# Shaping a minibinder against Cas2

The target is bacterial Cas2, a CRISPR-associated protein that helps cells store fragments of invading DNA. The site lies mainly on a helical surface rich in positive charge.

Target sequence: MTEKLKKKVVVSYDVPEDKRRTKIHKILKSYGQWVQYSVFECQLTETQYAKLRSRLHKLIKPDTDSIRFYFLCACCFDKIERIGGEQPRNETIFFAE

Starting binder, 89 residues: SKQAILSLIDEMIPLAEEMVIAQRAGDKRRVRRLGRKIYRLLKRLKRMVRRWDPEYVQDVNIAMNAAEMGDGEDVLTDLQNLKAAIEAN

Every structure and outcome here is a prediction, with no measured affinity behind it.

At the outset, the binder's third helix lies across the target's Ser30, Tyr31 and Gln48, while acidic residues in and just before its fourth helix face the target's Lys51, Arg55 and Lys58. Each step makes one or two swaps in the template, the best binder so far, and is judged against it.

## 1. D59Y and I62F

What happens with two aromatic rings on the third helix? The pair scores far below the template, and no reliable complex emerges. In the template, binder Asp59 hydrogen-bonds to the target's Gln48, and Ile62 rests against the target's Ser30, Tyr31 and Gln48. Rings may crowd this patch, though either swap could be responsible.

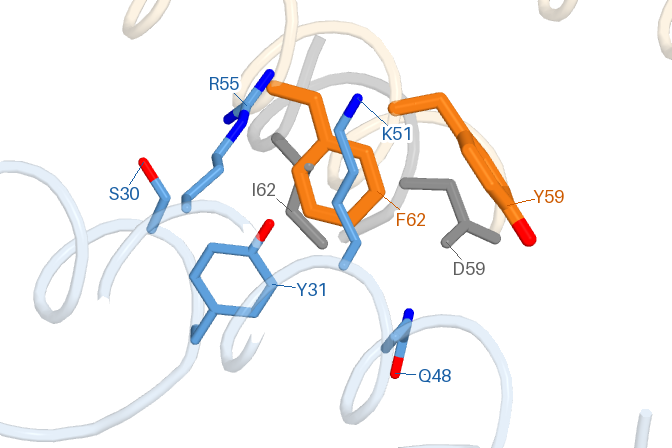
D59Y and I62F near the target's Ser30, Tyr31 and Gln48, with old side chains gray, new ones orange and target residues blue. In every panel, a dashed line is a polar contact in that particular model; the text goes by what most predictions agree on, which may be fewer bonds.

## 2. E55Q

Does neutralizing binder Glu55 matter? E55Q scores about level with the template, which stays. The glutamate sits near the target's like-charged Glu3, whereas glutamine only grazes the target's Lys4. Removing that possible repulsion apparently achieves little by itself.

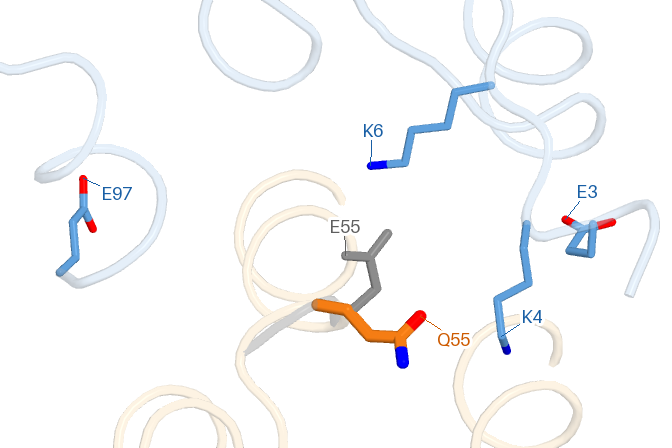
E55Q beside the target's Glu3, Lys4 and Lys6.

## 3. Q58H and I62Y

How do histidine and tyrosine fare a helical turn apart? The variant is far less likely to bind, by the model, and finds no dependable pose. Binder Gln58 ordinarily hydrogen-bonds to the target's Lys6 and Tyr31 backbone, beside Ile62's packing site. Both replacements bring rigid rings, which may fit poorly, but their effects cannot be separated.

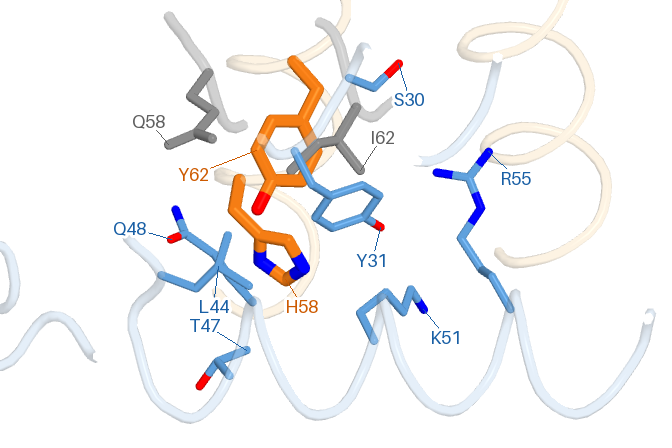
Q58H and I62Y near the target's Ser30, Tyr31 and Gln48.

## 4. Q58H and N65D

What if that histidine comes with an aspartate instead? This pair is predicted to bind far worse, again without a trustworthy complex. Binder Asn65 hydrogen-bonds to the target's Arg55 and Lys26 backbone. Aspartate could attract the arginine but cannot donate a bond to a backbone carbonyl. With Gln58 also replaced, the cause remains open.

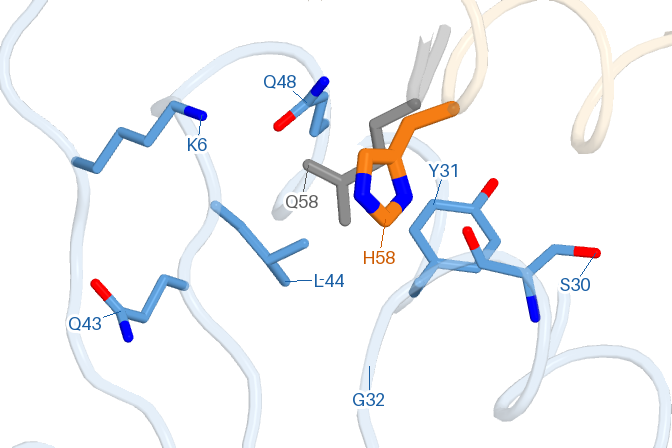
Q58H among the target's Lys6, Tyr31 and Gln48.

## 5. Q58A

What does trimming binder Gln58 to alanine do? Q58A is expected to hurt greatly, leaving the model unable to place the binder with confidence. A methyl group cannot reproduce glutamine's hydrogen bonds to the target's Lys6 and Tyr31 backbone. This lone swap suggests that Gln58 anchors the third helix.

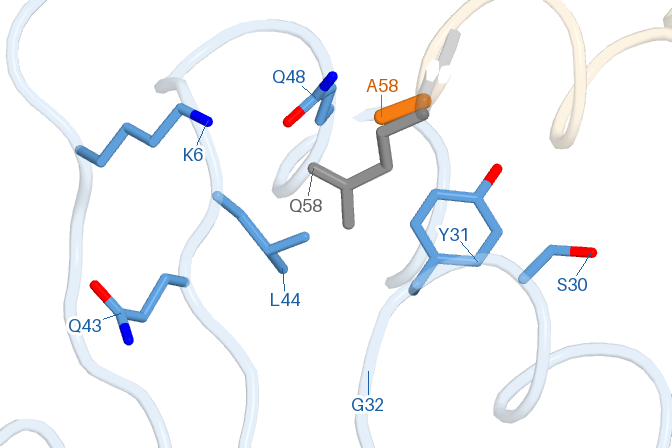
Q58A near the target's Lys6, Ser30 and Tyr31.

## 6. N61H

How does histidine do in place of binder Asn61? N61H is predicted to bind better and becomes the template. Asparagine merely brushes the target's Ser30, while histidine lies against the target's Phe95 and hydrogen-bonds to its backbone. Binder Val57 also gains packing with the target's Phe95 and Ala96, and binder Arg50 bonds to that alanine's backbone. Recruiting the target's C-terminal end plausibly outweighs the loss of Gln58's bond to target Lys6.

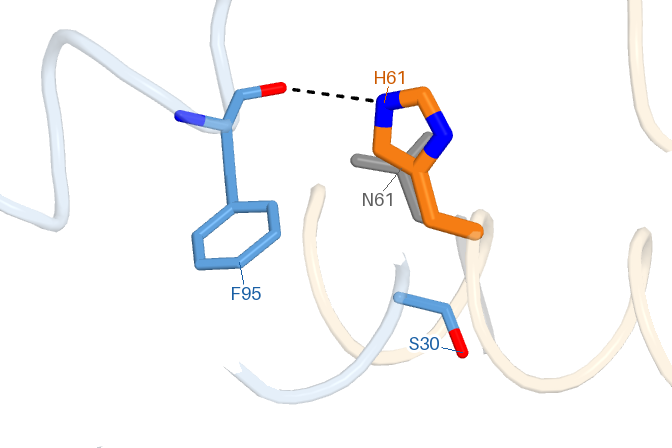
N61H with the target's Ser30 and Phe95.

## 7. E55Y

What about tyrosine at binder position 55? E55Y scores above the template and is carried forward. By now the glutamate hydrogen-bonds to the target's Thr92, and tyrosine trades that for packing against the target's Lys4 and Lys6. Since glutamine made little difference earlier, the gain probably comes from laying a broad ring along the lysines' hydrocarbon stems.

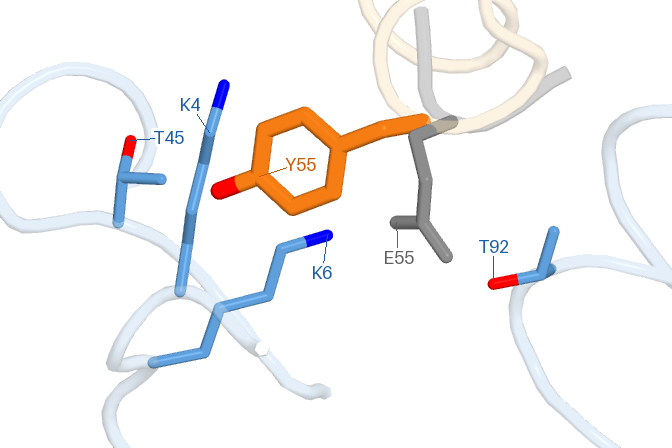
E55Y with the target's Lys4, Lys6 and Thr92.

## 8. Y56E and D78W

What follows from exchanging a ring for an acid, and an acid for a ring? The result is expected to be a much weaker binder. Binder Tyr56 just touches the target's Lys4, and glutamate there holds no lasting contact. Trp78 packs against the target's Gln48 and Lys51 but forfeits Asp78's salt bridge to that lysine. Binder Asp71 also loses its bridge to target Lys58. Weakened charge pairing is a plausible cause, although neither swap is tested alone.

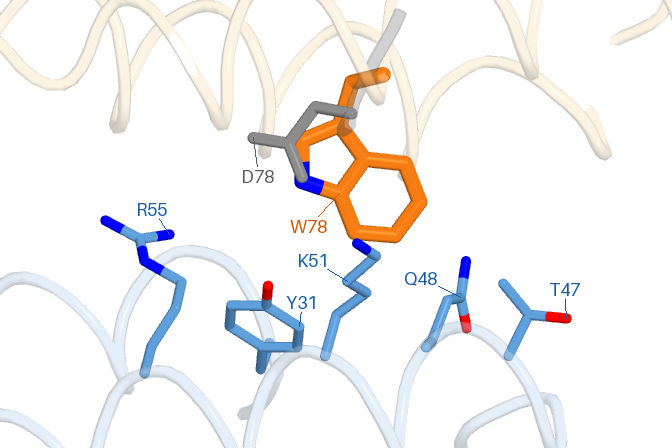
D78W near the target's Gln48, Lys51 and Arg55.

## 9. A66L and M69Q

How does the end of the third helix take leucine and glutamine? The design scores far below the template, with no credible pose. Binder Ala66 lies just within reach of the target's Arg55, and Met69 nestles against the target's Lys23 and Ile27. Leucine may be too bulky, glutamine too polar, or both.

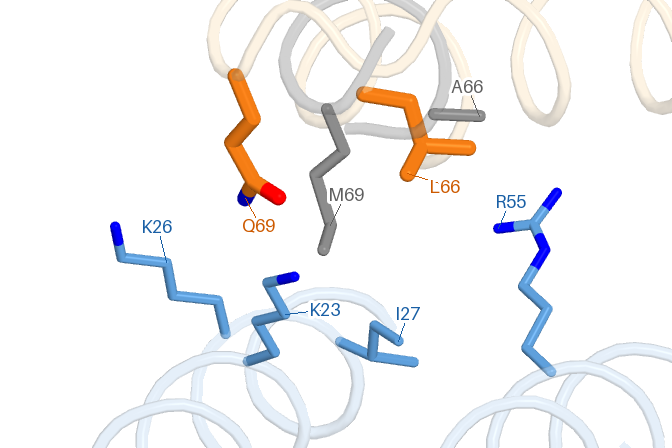
A66L and M69Q near the target's Lys23, Ile27 and Arg55.

## 10. A85E

What does another acid on the fourth helix do? A85E is predicted to bind worse. Binder Ala85 has no persistent partner, and glutamate lands near the target's Glu3. In this pose, repulsion between the two is the likely cost.

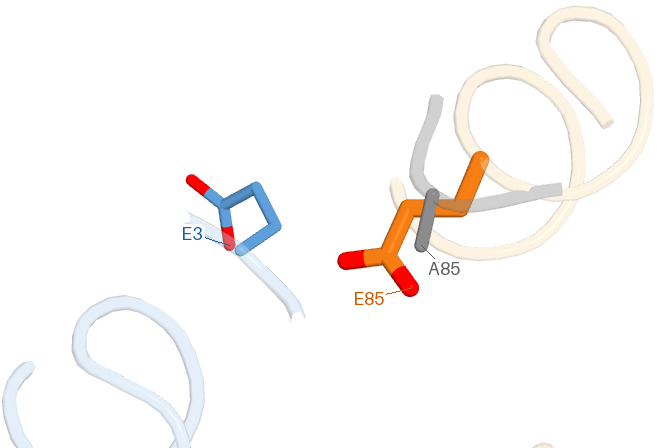
A85E and the target's Glu3.

## 11. A66G

Does it matter if binder Ala66 shrinks to glycine? A66G is expected to hurt. Both residues only skim the target's Arg55, so the contacts offer no explanation. Glycine's flexibility may destabilize the helix.

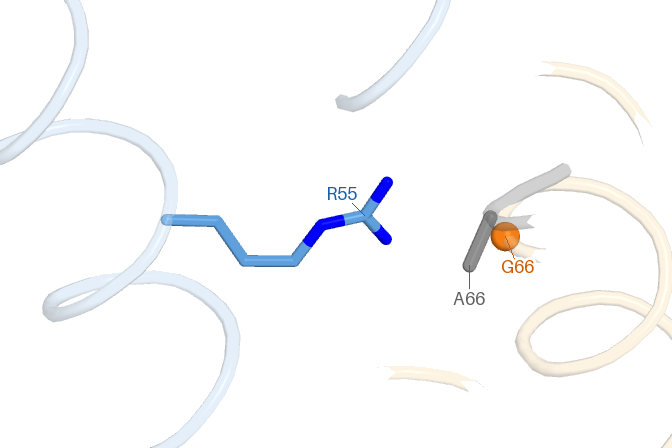
A66G beside the target's Arg55.

## 12. N65T and G72P

How do threonine and proline fare together? The pair is more likely to bind, by the model, and both swaps enter the template. Binder Thr65 packs against the target's Lys26, replacing asparagine's hydrogen bonds to target Arg55 and the Lys26 backbone. Binder Met69 also reaches that lysine, and Asp71 shifts its salt bridge from target Lys58 to Arg55. Position 72 has no steady contact before or after, though proline might stiffen the start of the fourth helix. Neither swap can claim the credit alone.

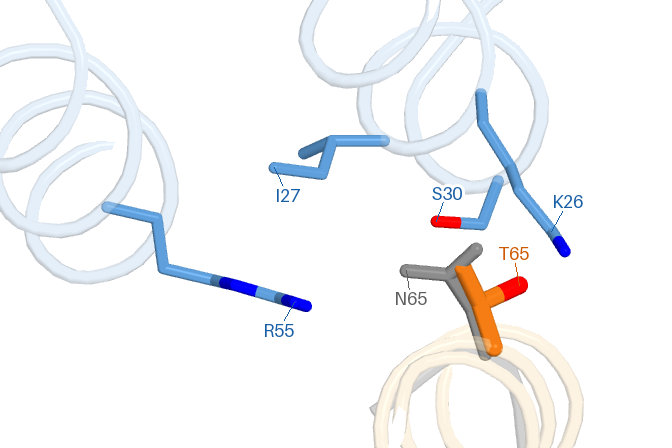
N65T with the target's Lys26, Ile27, Ser30 and Arg55.

## 13. Y55L and Q58H

What comes of leucine at binder position 55 with histidine at 58? Together they are predicted to bind far worse. Leucine scarcely reaches the target's Lys4, giving up tyrosine's packing on Lys4 and Lys6. His58 preserves the contacts Gln58 now makes, with the target's Phe95 and the backbone of Ser30 and Tyr31, but binder His61 loses its bond to the Phe95 backbone. Either loss could contribute.

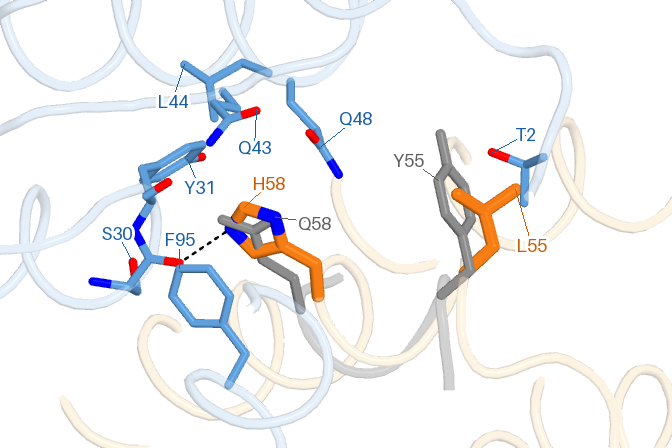
Y55L and Q58H near the target's Thr2, Ser30, Tyr31 and Phe95.

## 14. Q58N

What if binder Gln58 keeps its amide but is one carbon shorter? Q58N scores far below the template. Asparagine only brushes its target neighbours, including Ser30 and Phe95, and misses the backbone bonds to Ser30 and Tyr31. Binder Val57 also slips off target Ala96. The amide apparently needs glutamine's reach.

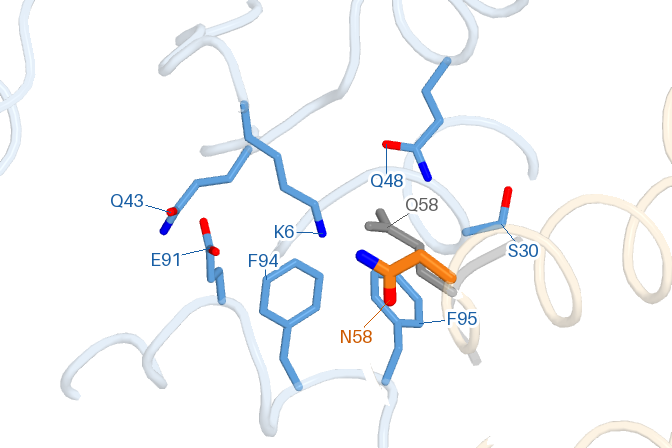
Q58N among the target's Lys6, Ser30, Gln48 and Phe95.

## 15. Q58K

How does lysine compare at the same position? Q58K is predicted to bind about as well, and the template keeps glutamine. Lysine hydrogen-bonds to the backbone of the target's Tyr31 and Gln43, packs against Phe95 and forms a salt bridge with target Glu91. Its length and donor tip seem to suit the site, while repulsion from the target's Lys6 may offset the added bridge.

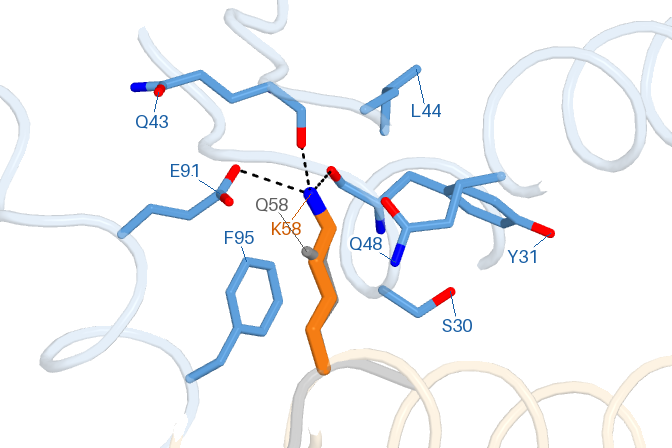
Q58K with the target's Tyr31, Gln43, Glu91 and Phe95.

## 16. D74K

What does reversing the charge of binder Asp74 do? D74K is far less likely to bind, by the model, which yields no convincing pose. The aspartate forms salt bridges with the target's Lys51, Arg55 and Lys58. Lysine would presumably turn that attraction into repulsion.

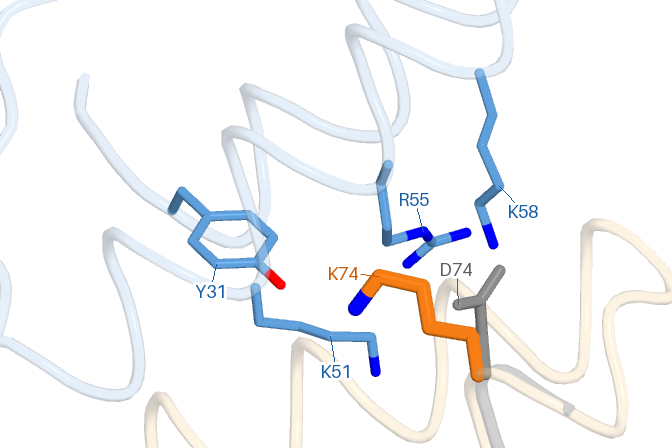
D74K laid onto the template's pose, near the target's Lys51, Arg55 and Lys58.

## 17. Q58M

How does a long, nonpolar side chain fare at binder position 58? Q58M is expected to be a weaker binder. Methionine packs against the target's Tyr31, Gln48 and Phe95 but lacks glutamine's backbone hydrogen bonds, and binder Asp74 loses its packing on target Lys51. The drop is milder than with alanine or asparagine, suggesting that length does part of the job and a donor tip the rest.

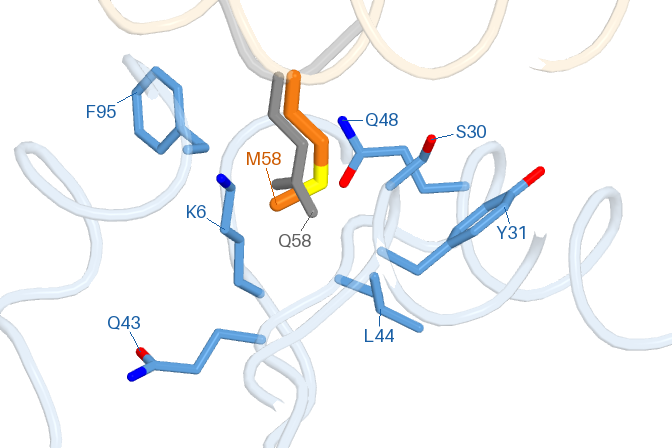
Q58M with the target's Tyr31, Gln48 and Phe95.

## 18. D53Q and A85E

What happens when A85E returns alongside a loop swap? The pair scores above the template, and both are kept. Neither original residue has a steady contact. Now binder Gln53 and Tyr55 pack against the target's Met1, and Glu85 forms a salt bridge with target Lys4. A85E alone was predicted to hurt in step 10, where it faced target Glu3, so its value may depend on how the target's N-terminus lies. The template has also changed since then, so the gain cannot be assigned to D53Q alone.

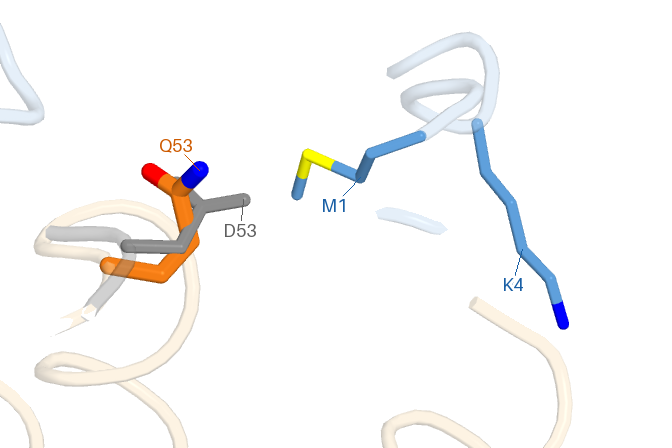
D53Q with the target's Met1 and Lys4.

## 19. V57E

How does an acid do in place of binder Val57? V57E is predicted to bind worse and is dropped. Valine packs against the target's Phe95 and Ala96, whereas glutamate only grazes Phe95. Binder Gln58 regains its bond to target Lys6 but loses the one to the Ser30 backbone. A charge probably suits this hydrophobic patch poorly.

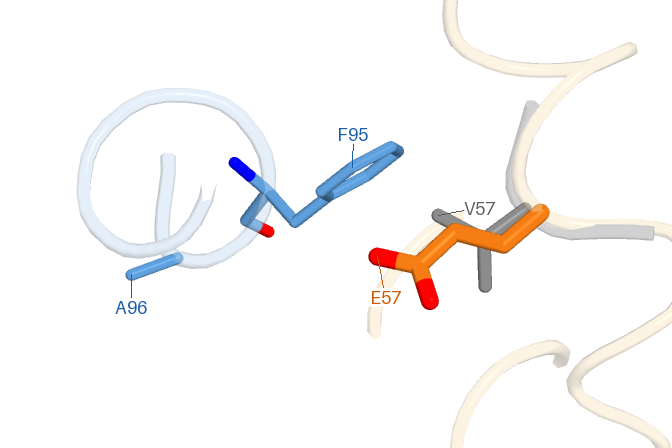
V57E beside the target's Phe95 and Ala96.

## The resulting design

The best design comes from step 18 and carries D53Q, E55Y, N61H, N65T, G72P and A85E. It is predicted to bind far better than the starting binder, with a confidently modelled interface.

Final sequence: SKQAILSLIDEMIPLAEEMVIAQRAGDKRRVRRLGRKIYRLLKRLKRMVRRWQPYYVQDVHIAMTAAEMGDPEDVLTDLQNLKAEIEAN

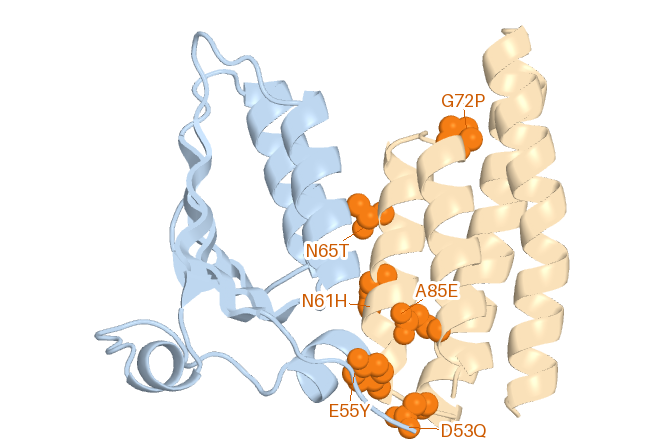
The whole final complex, with the target pale blue, the binder pale orange and side chains that differ from the start as orange spheres.

## What Cas2 wants from a binder

At the centre, the predictions favor a long hydrogen-bond donor at binder position 58, glutamine or lysine, reaching the backbone around the target's Tyr31. Nearby, they favor hydrophobic Val57 and the ring of His61 against the target's C-terminal end, and aromatic Tyr55 against its N-terminal stretch. The target's Lys51, Arg55 and Lys58 call for acids, with the clearest evidence for binder Asp74, accompanied by Asp71 and Asp78.

Binder Asp59, Ile62 and Met69 also carry the modelled interface, though they are only ever replaced in pairs of swaps. The support for Gln53, Thr65, Pro72 and Glu85 likewise comes from pairs.

The predictions argue against a short or nonpolar side chain at 58, an acid at 57, glycine at 66 and a positive charge at 74. More tentatively, they discourage aromatic rings at 62, and an acid at 85 when it faces the target's Glu3 instead of Lys4.